# Substitutions in a nanobody directed at an S9 family peptidase

Target, an S9 family peptidase: MVFSSPAGAQERVQRSFPADALRGALLVTDPPDVQLNAKTARLAPGARIRGANNLLVLSASLAGQKLLVHYTRDGEGLLKDVWILRTDEAARFWPASAEEAARYRFDPAAQTWTR

Starting binder, a 126-residue nanobody (VHH): QVQLQESGGGLVQAGGSLRLSCAASGSISSSDSMGWYRQAPGKEREFVAGIFGRYFPDYADSVKGRFTISRDNAKNTVYLQMNSLKPEDTAVYYCAVIDYGDGPVILGPKGGTIYWGQGTQVTVSS

Modelled complex:
């Protein structure tokens, strides 16, 4: 019997980000206060931050770190969902503003933005 | 291995301008951050400006409003436009690339491996 396994190799699970997610630079200052794209912002009550492995991460554990993320806002403009990006996710184009997003079409199955 | 080639340093009068360039080649990911640090004699190397995660410029407070960073992603080249130069800006300027590998994209040394250029001297005379 021959064992064949991809030793040390890991397939990255593709995450499906919602169409209203935007790319941003998050600096966790003093949670729930943060900076988003160098401007003051705030995490919503019950905001969910997911690490590169897609597990929940406490905002306090991220203090002082500047992170490349995808994020959504709630109806009051507070940060609701936050995903800390892996390098493979960051390598793909994603809009950084609603205005930029409006110039593209989003394919949710492919997770791509095209003109 | 990442190879970095800086250019554009030199001697300039206070109030003048310089434009630094840094071309990266070798094993560089499109998601890597590129930027500039500087080191004056007798001081620690300090962050100047960077393009965080290909999209987001960031600046040290001491250079905000005077320096502008930009990146040509097709050429993996980062530029630093330095205006309104002051004698305090005198330093060796180092291009840096931060390689995050497979991990999360986090700005700074704790986020990944930093590759340094050889540095280019900027001297601002009063």
């Amino acid at each position: 019997m021959v064992f064949s396994s991809p030793a040390g190799a890991q397939e990255r699970v593709q995450r499906s980000f919602p169409a209203d997610a935007l790319r941003g630079a998050l600096l966790v200052t003093d949670p729930p206060d943060v900076q988003l794209n160098a401007k003051t912002a705030r995490l919503a009550p019950g905001a969910r931050i997911r690490g590169a492995n897609n597990l929940l991460v406490l905002s306090a554990s991220l203090a002082g770190q500047k992170l490349l993320v995808h994020y959504t806002r709630d109806g009051e403009g507070l940060l609701k969902d936050v995903w800390i990006l892996r390098t493979d996710e960051a390598a793909r184009f994603w809009p950084a503003s609603a205005e930029e997003a409006a110039r593209y079409r989003f394919d949710p199955a492919a997770q791509t933005w095209t003109r | 291995q990442v190879q970095l080639q800086e250019s554009g340093g030199g001697l300039v009068q206070a109030g003048g301008s310089l434009r630094l360039s840094c071309a990266a080649s070798g094993s560089i990911s499109s998601s890597d951050s590129m930027g500039w640090y500087r080191q004056a004699p007798g001081k620690e190397r300090e962050f100047v400006a960077g393009i965080f995660g290909r999209y987001f410029p960031d600046y040290a407070d001491s250079v905000k409003g005077r320096f502008t960073i930009s990146r040509d992603n097709a050429k993996n080249t980062v530029y630093l436009q330095m205006n309104s130069l002051k004698p305090e800006d005198t330093a060796v300027y180092y291009c840096a690339v931060i390689d995050y590998g497979d991990g999360p994209v986090i700005l700074g040394p704790k986020g990944g491996t930093i590759y340094w250029g050889q540095g280019t001297q900027v001297t601002v005379s009063s």

The site comprises target strand residues R23 to A25 and K66 to L68, helical residues T87, A90 and A91, and loop residues including R12, A52 and L85. The binder's CDR3 runs alongside it, forming backbone hydrogen bonds from G103 to target T87, V105 to target L68 and L85, and L107 to target K66. CDR2 covers the strands, and CDR1 meets the helix.

All structures and binding effects here are inferred by computation rather than observed. Numbering is sequential along each chain and follows no antibody scheme. Each design is compared with the parent sequence, the best one so far, and only improvements are carried forward.

## The CDR2 flank and the CDR3 loop

F52->K replaces a CDR2 phenylalanine that has no persistent target contact. Predicted binding is reduced. The binder cannot be placed reliably, perhaps because the ring supports its own loops in a way that charged lysine cannot.

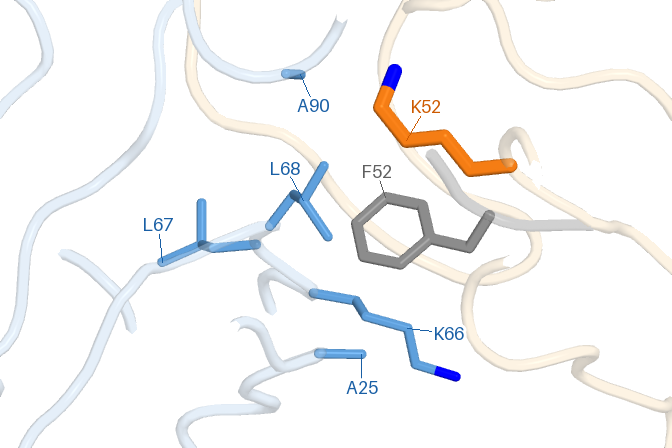
Binder F52->K near target K66, L67 and L68, with the old side chain gray, the new one orange and target residues blue. Here and below, any dashes link polar atoms that lie close in one sampled model; the text goes by what most predictions agree on, which may be fewer bonds.

P104->T changes the CDR3 proline that rests against target A52. The prediction is a regression from the parent sequence. No dependable binding mode emerges, and the loss of proline's rigidity may loosen the segment that pairs with the target backbone.

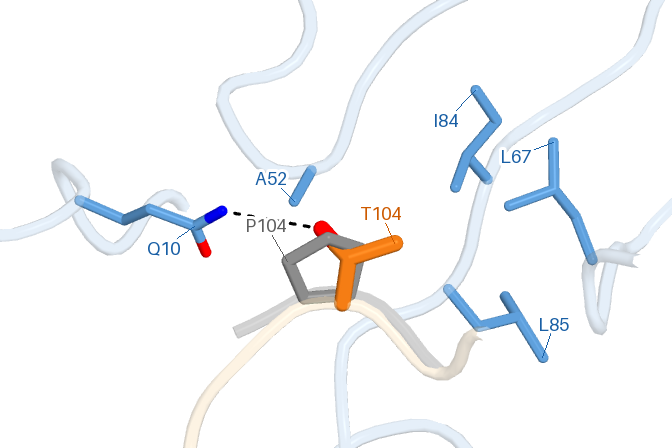
Binder P104->T near target A52, I84 and L85.

D58->P + D102->Y replaces two salt-bridging aspartates: D58 in CDR2 pairs with target K66, and D102 in CDR3 with target R12. This design is expected to bind less tightly than the parent sequence. Its placement is uncertain. Lost charge pairing is a plausible cause, but the two effects cannot be separated.

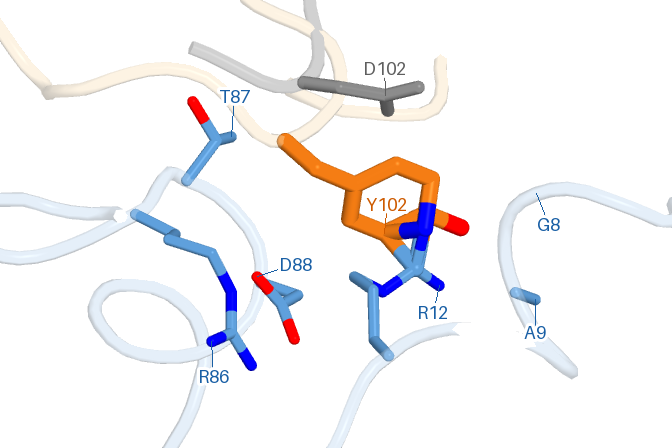
Binder D102->Y near target R12, R86 and T87.

S31->F + F52->H alters the CDR1 serine, which hydrogen-bonds to the target T87 backbone and touches T87, A90 and A91, along with the noncontacting F52. The computed effect is unfavorable, and the orientation is unresolved. Either crowding at the helix or weaker loop support could be responsible.

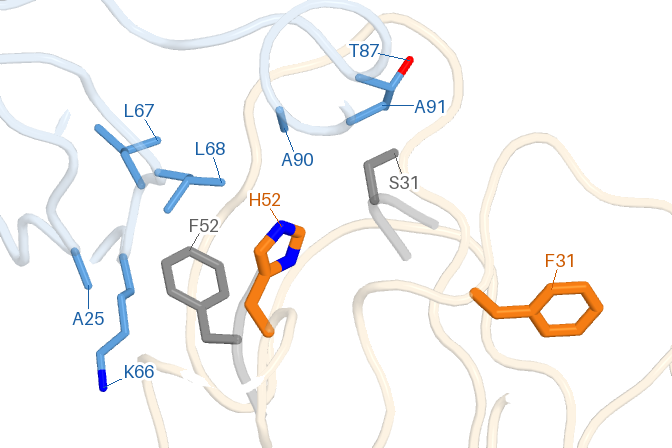
Binder S31->F + F52->H near target L68, T87, A90 and A91.

P104->N + V105->A changes the proline beside target A52 and the valine whose side chain meets target L68 and T87. Predicted affinity is lower. The model yields no trustworthy contacts, though less rigidity and less nonpolar surface could both contribute.

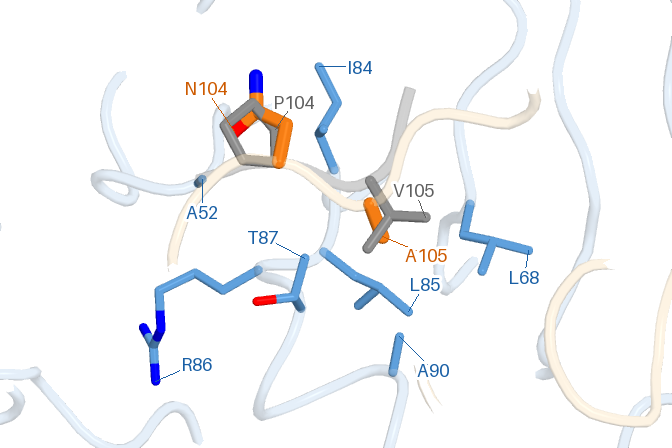
Binder P104->N + V105->A near target A52, L68 and T87.

## Contacts around target T87

S31->T adds a methyl group to the serine lying against target T87, A90 and A91. The design is predicted to bind about as well as the parent sequence. The retained hydroxyl may explain this tolerance, but the placement is too uncertain to show whether the hydrogen bond survives.

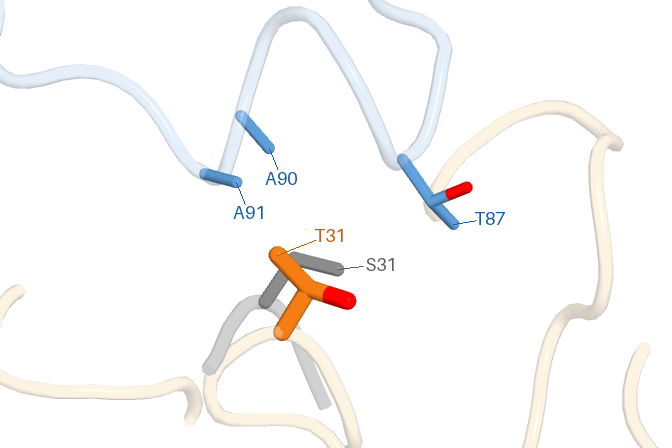
Binder S31->T near target T87, A90 and A91.

S31->D puts a negative charge at the same helix-facing position. Modelled binding is essentially unchanged. D31 touches only target A91, and binder Y100 loses its contact with target T87, suggesting that neither that contact nor the serine hydrogen bond is essential.

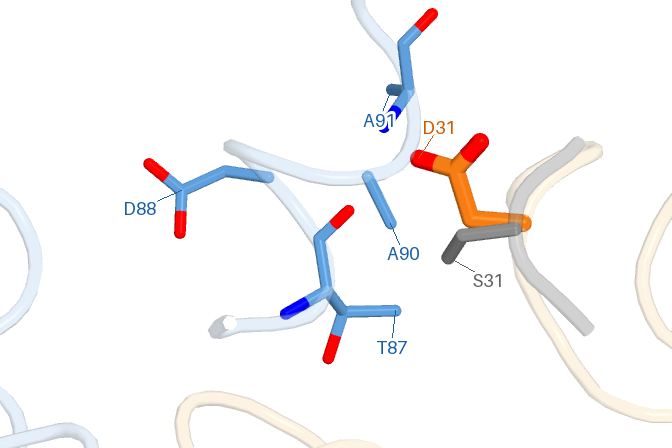
Binder S31->D near target T87, D88, A90 and A91.

G101->I + D102->W enlarges two CDR3 residues, the first hydrogen-bonded through its backbone to target T87 and the second salt-bridged to target R12. The computed result is a step back, with no well-defined complex. The loop may accommodate bulk poorly, miss the charge, or both.

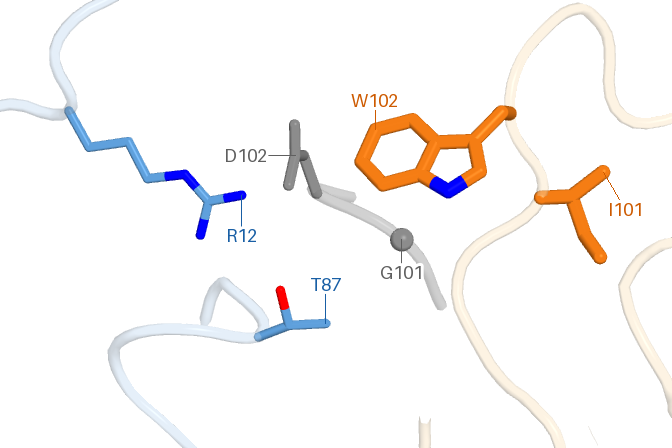
Binder G101->I + D102->W near target R12 and T87.

G101->L changes only the glycine that bonds to target T87. The binder is expected to hold the target less tightly, and its position is again unsettled. Because D102 is retained, the glycine appears to matter in itself, possibly by allowing a turn that leucine disfavors.

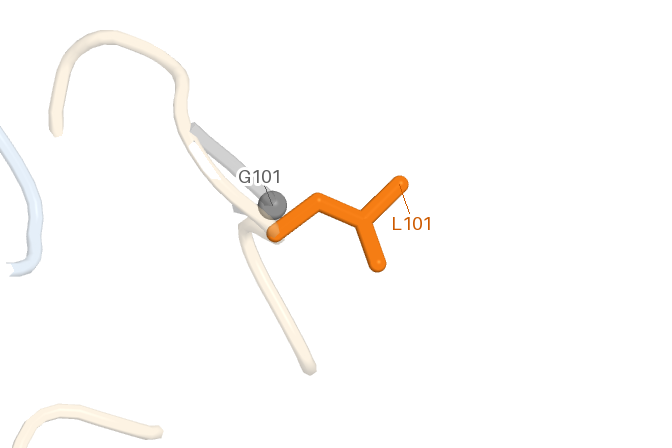
Binder G101->L, with no target residue close enough to be drawn.

## Positions bordering the contact surface

F52->A trims the noncontacting CDR2 side chain to a methyl group. The predicted effect is unfavorable, and no reliable arrangement is found. Since lysine and alanine both fare worse, loss of the ring is a likelier explanation than added charge alone.

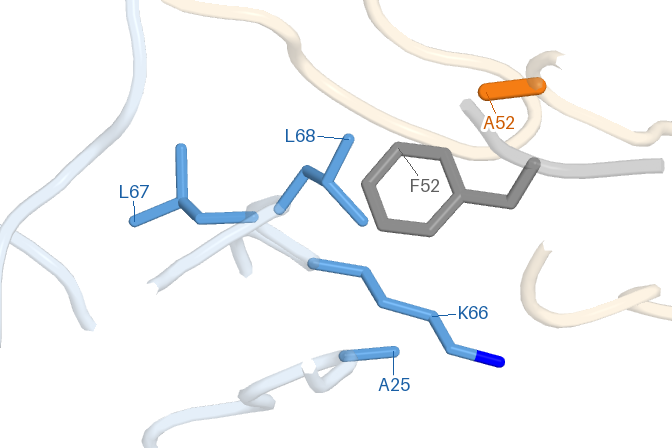
Binder F52->A near target A25, K66, L67 and L68.

P109->L replaces a CDR3 proline that makes no lasting contact with the target. Predicted affinity is much higher, and this design becomes the parent sequence. L109 makes no lasting contact either. Binder F52 now reaches target A90, while S31 leaves it and G103 loses its backbone bond to target T87. These shifts do not explain so large a gain; removing proline's constraint may let CDR3 settle more favorably.

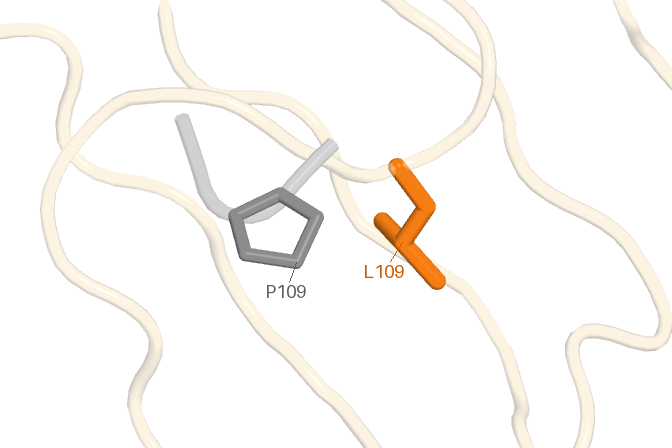
Binder P109->L, with no target residue close enough to be drawn.

## The surface around target L68

F56->I + I106->P changes the CDR2 ring lying over target R23, G24 and L68, and a CDR3 residue that only grazes target Q65, K66 and L67. The design is predicted to bind far worse than the parent sequence and cannot be positioned with confidence. Isoleucine lacks the flat aromatic face, and proline could distort the backbone pairing on either side of it, so either may be at fault.

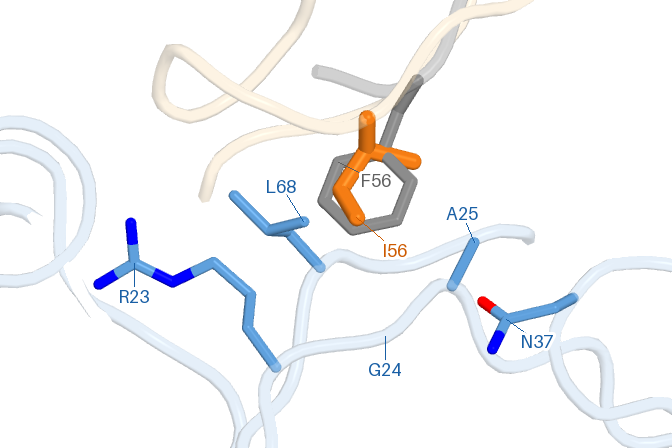
Binder F56->I near target R23, G24, A25 and L68.

V105->A shortens the valine that touches target L68 and T87 and forms backbone bonds with target L68 and L85. Predicted binding is greatly reduced. A105 keeps both bonds and the L68 contact but no longer reaches T87. Binder F52 and P104 lose their contacts with target A90 and A52, respectively, although G103 regains its bond to target T87. Backbone pairing apparently cannot compensate for missing nonpolar volume.

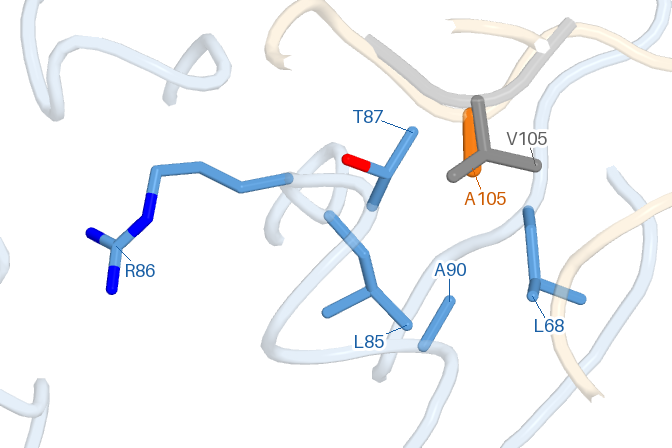
Binder V105->A near target L68, L85 and T87.

F56->H changes only the ring covering target R23, G24 and L68. The prediction is a large regression, with no credible bound arrangement. Histidine is aromatic but smaller and more polar, which suggests that this patch needs a broad hydrophobic face.

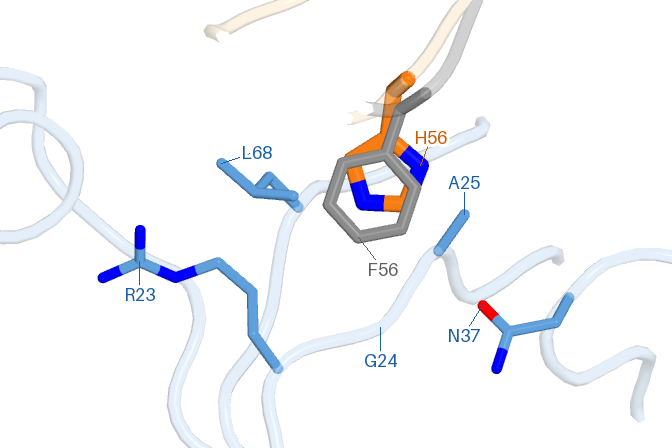
Binder F56->H near target R23, G24, A25 and L68.

## The target helix and the loop before it

S31->N + G103->Q replaces the serine now resting on target T87 and a CDR3 glycine that skims target A52 and L85 to T87. Weaker binding is expected. N31 contacts target A91 instead, and Q103 only brushes T87. Since a similar shift is tolerated with D31, loss of glycine's flexibility may be the cause, but no design isolates it.

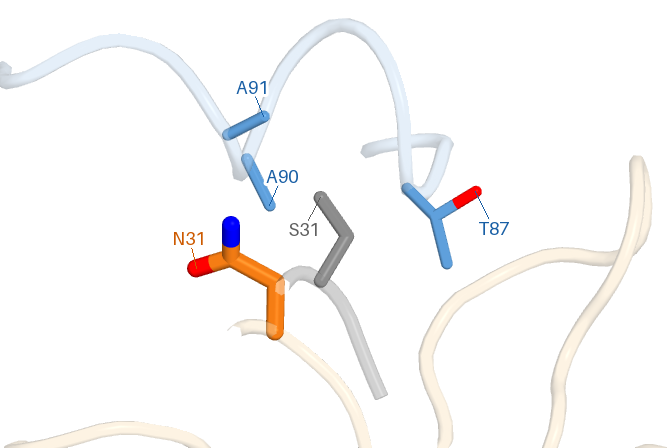
Binder S31->N near target T87, A90 and A91.

V105->I adds one carbon to the side chain between target L68 and T87. The computed effect is favorable, and I105 joins L109 in the parent sequence. Isoleucine preserves valine's backbone bonds and contacts while also fitting against target L85 and R86. Taken with the alanine result, this suggests a space that rewards fuller hydrophobic filling.

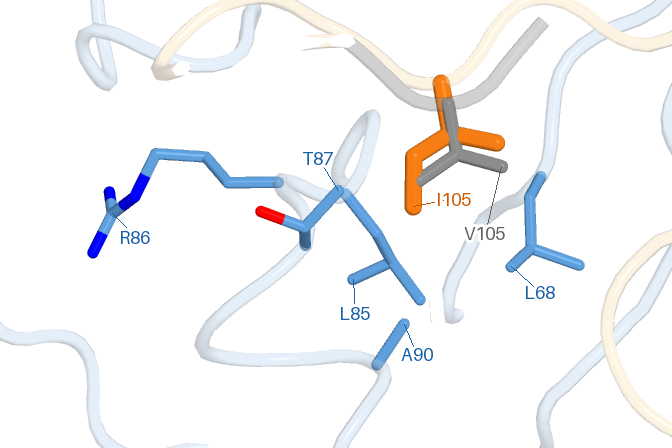
Binder V105->I near target L68, L85, R86 and T87.

Y100->Q replaces the CDR3 tyrosine that leans on target T87. Predicted affinity is similar, so the parent sequence keeps Y100. Q100 makes only marginal contact with T87. Hydrogen bonds appear from binder Y55 to target E100 and from the D102 and G103 backbones to target T87. Meanwhile, binder S31, P104 and I105 lose packing with target T87, A52 and L85, respectively. The gains and losses may offset each other.

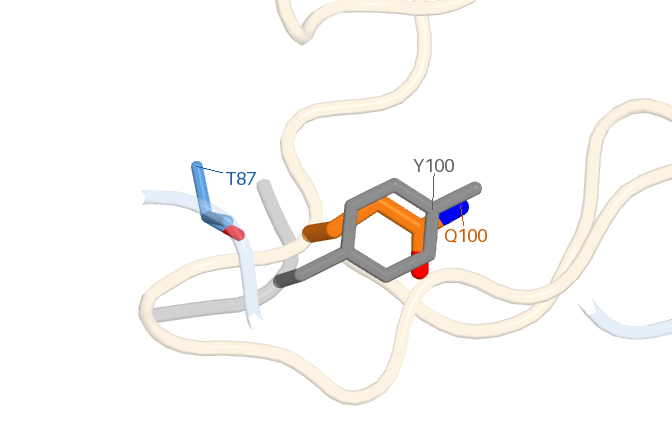
Binder Y100->Q near target T87.

S31->E + Y55->N changes the serine touching target T87 and a CDR2 tyrosine with no stable target contact in the parent sequence. The design is predicted to bind better, and both substitutions are kept. E31 lies against target A91, while N55 has no regular partner. Binder R54 gains a backbone bond to target A90 and a contact with A91. Binder F52 leaves target L68 and A90, Y100 leaves target T87, and framework K64 approaches the like-charged target K66. Closer engagement of the helix may outweigh these costs, though neither substitution can be credited alone.

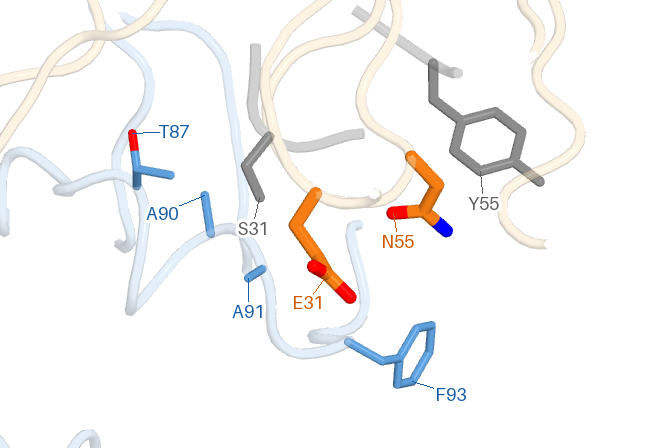
Binder S31->E + Y55->N near target T87, A90, A91 and F93.

## The interface as a whole

The best design carries S31->E + Y55->N + V105->I + P109->L. It is predicted to bind far better than the starting nanobody, and its interface is modelled with confidence.

Final sequence: QVQLQESGGGLVQAGGSLRLSCAASGSISSEDSMGWYRQAPGKEREFVAGIFGRNFPDYADSVKGRFTISRDNAKNTVYLQMNSLKPEDTAVYYCAVIDYGDGPIILGLKGGTIYWGQGTQVTVSS

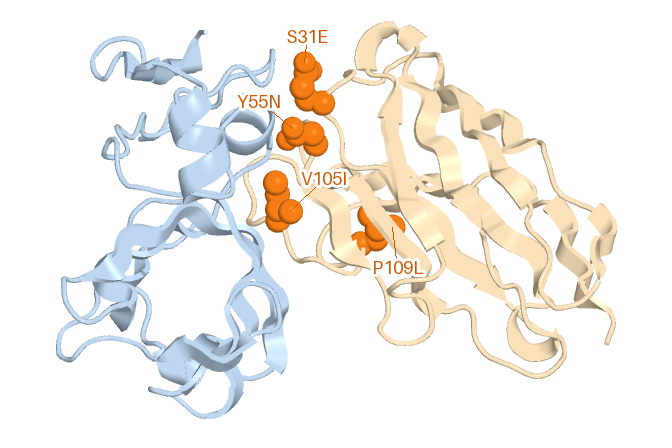
The final complex, with the target pale blue, the binder pale orange and side chains that differ from the start as orange spheres.

The predictions favor a CDR3 that pairs its backbone with target K66, L68 and L85 through binder positions 105 and 107. Position 105 does best with a branched hydrophobic side chain, isoleucine ranking above valine and alanine far below. In CDR2, they favor phenylalanine at 56 over target R23 to A25 and L68, with R54 engaging the helix. Binder D58 and D102 complement target K66 and R12, although neither is tested alone.

Loop shape also appears to matter: the predictions favor keeping binder F52, G101 and P104, and placing leucine rather than proline at 109. Position 31 accepts small polar or acidic residues, and position 100 tolerates glutamine. They argue against shrinking position 105, weakening the hydrophobic face at 56, removing both salt-bridging aspartates, or adding bulk at 101.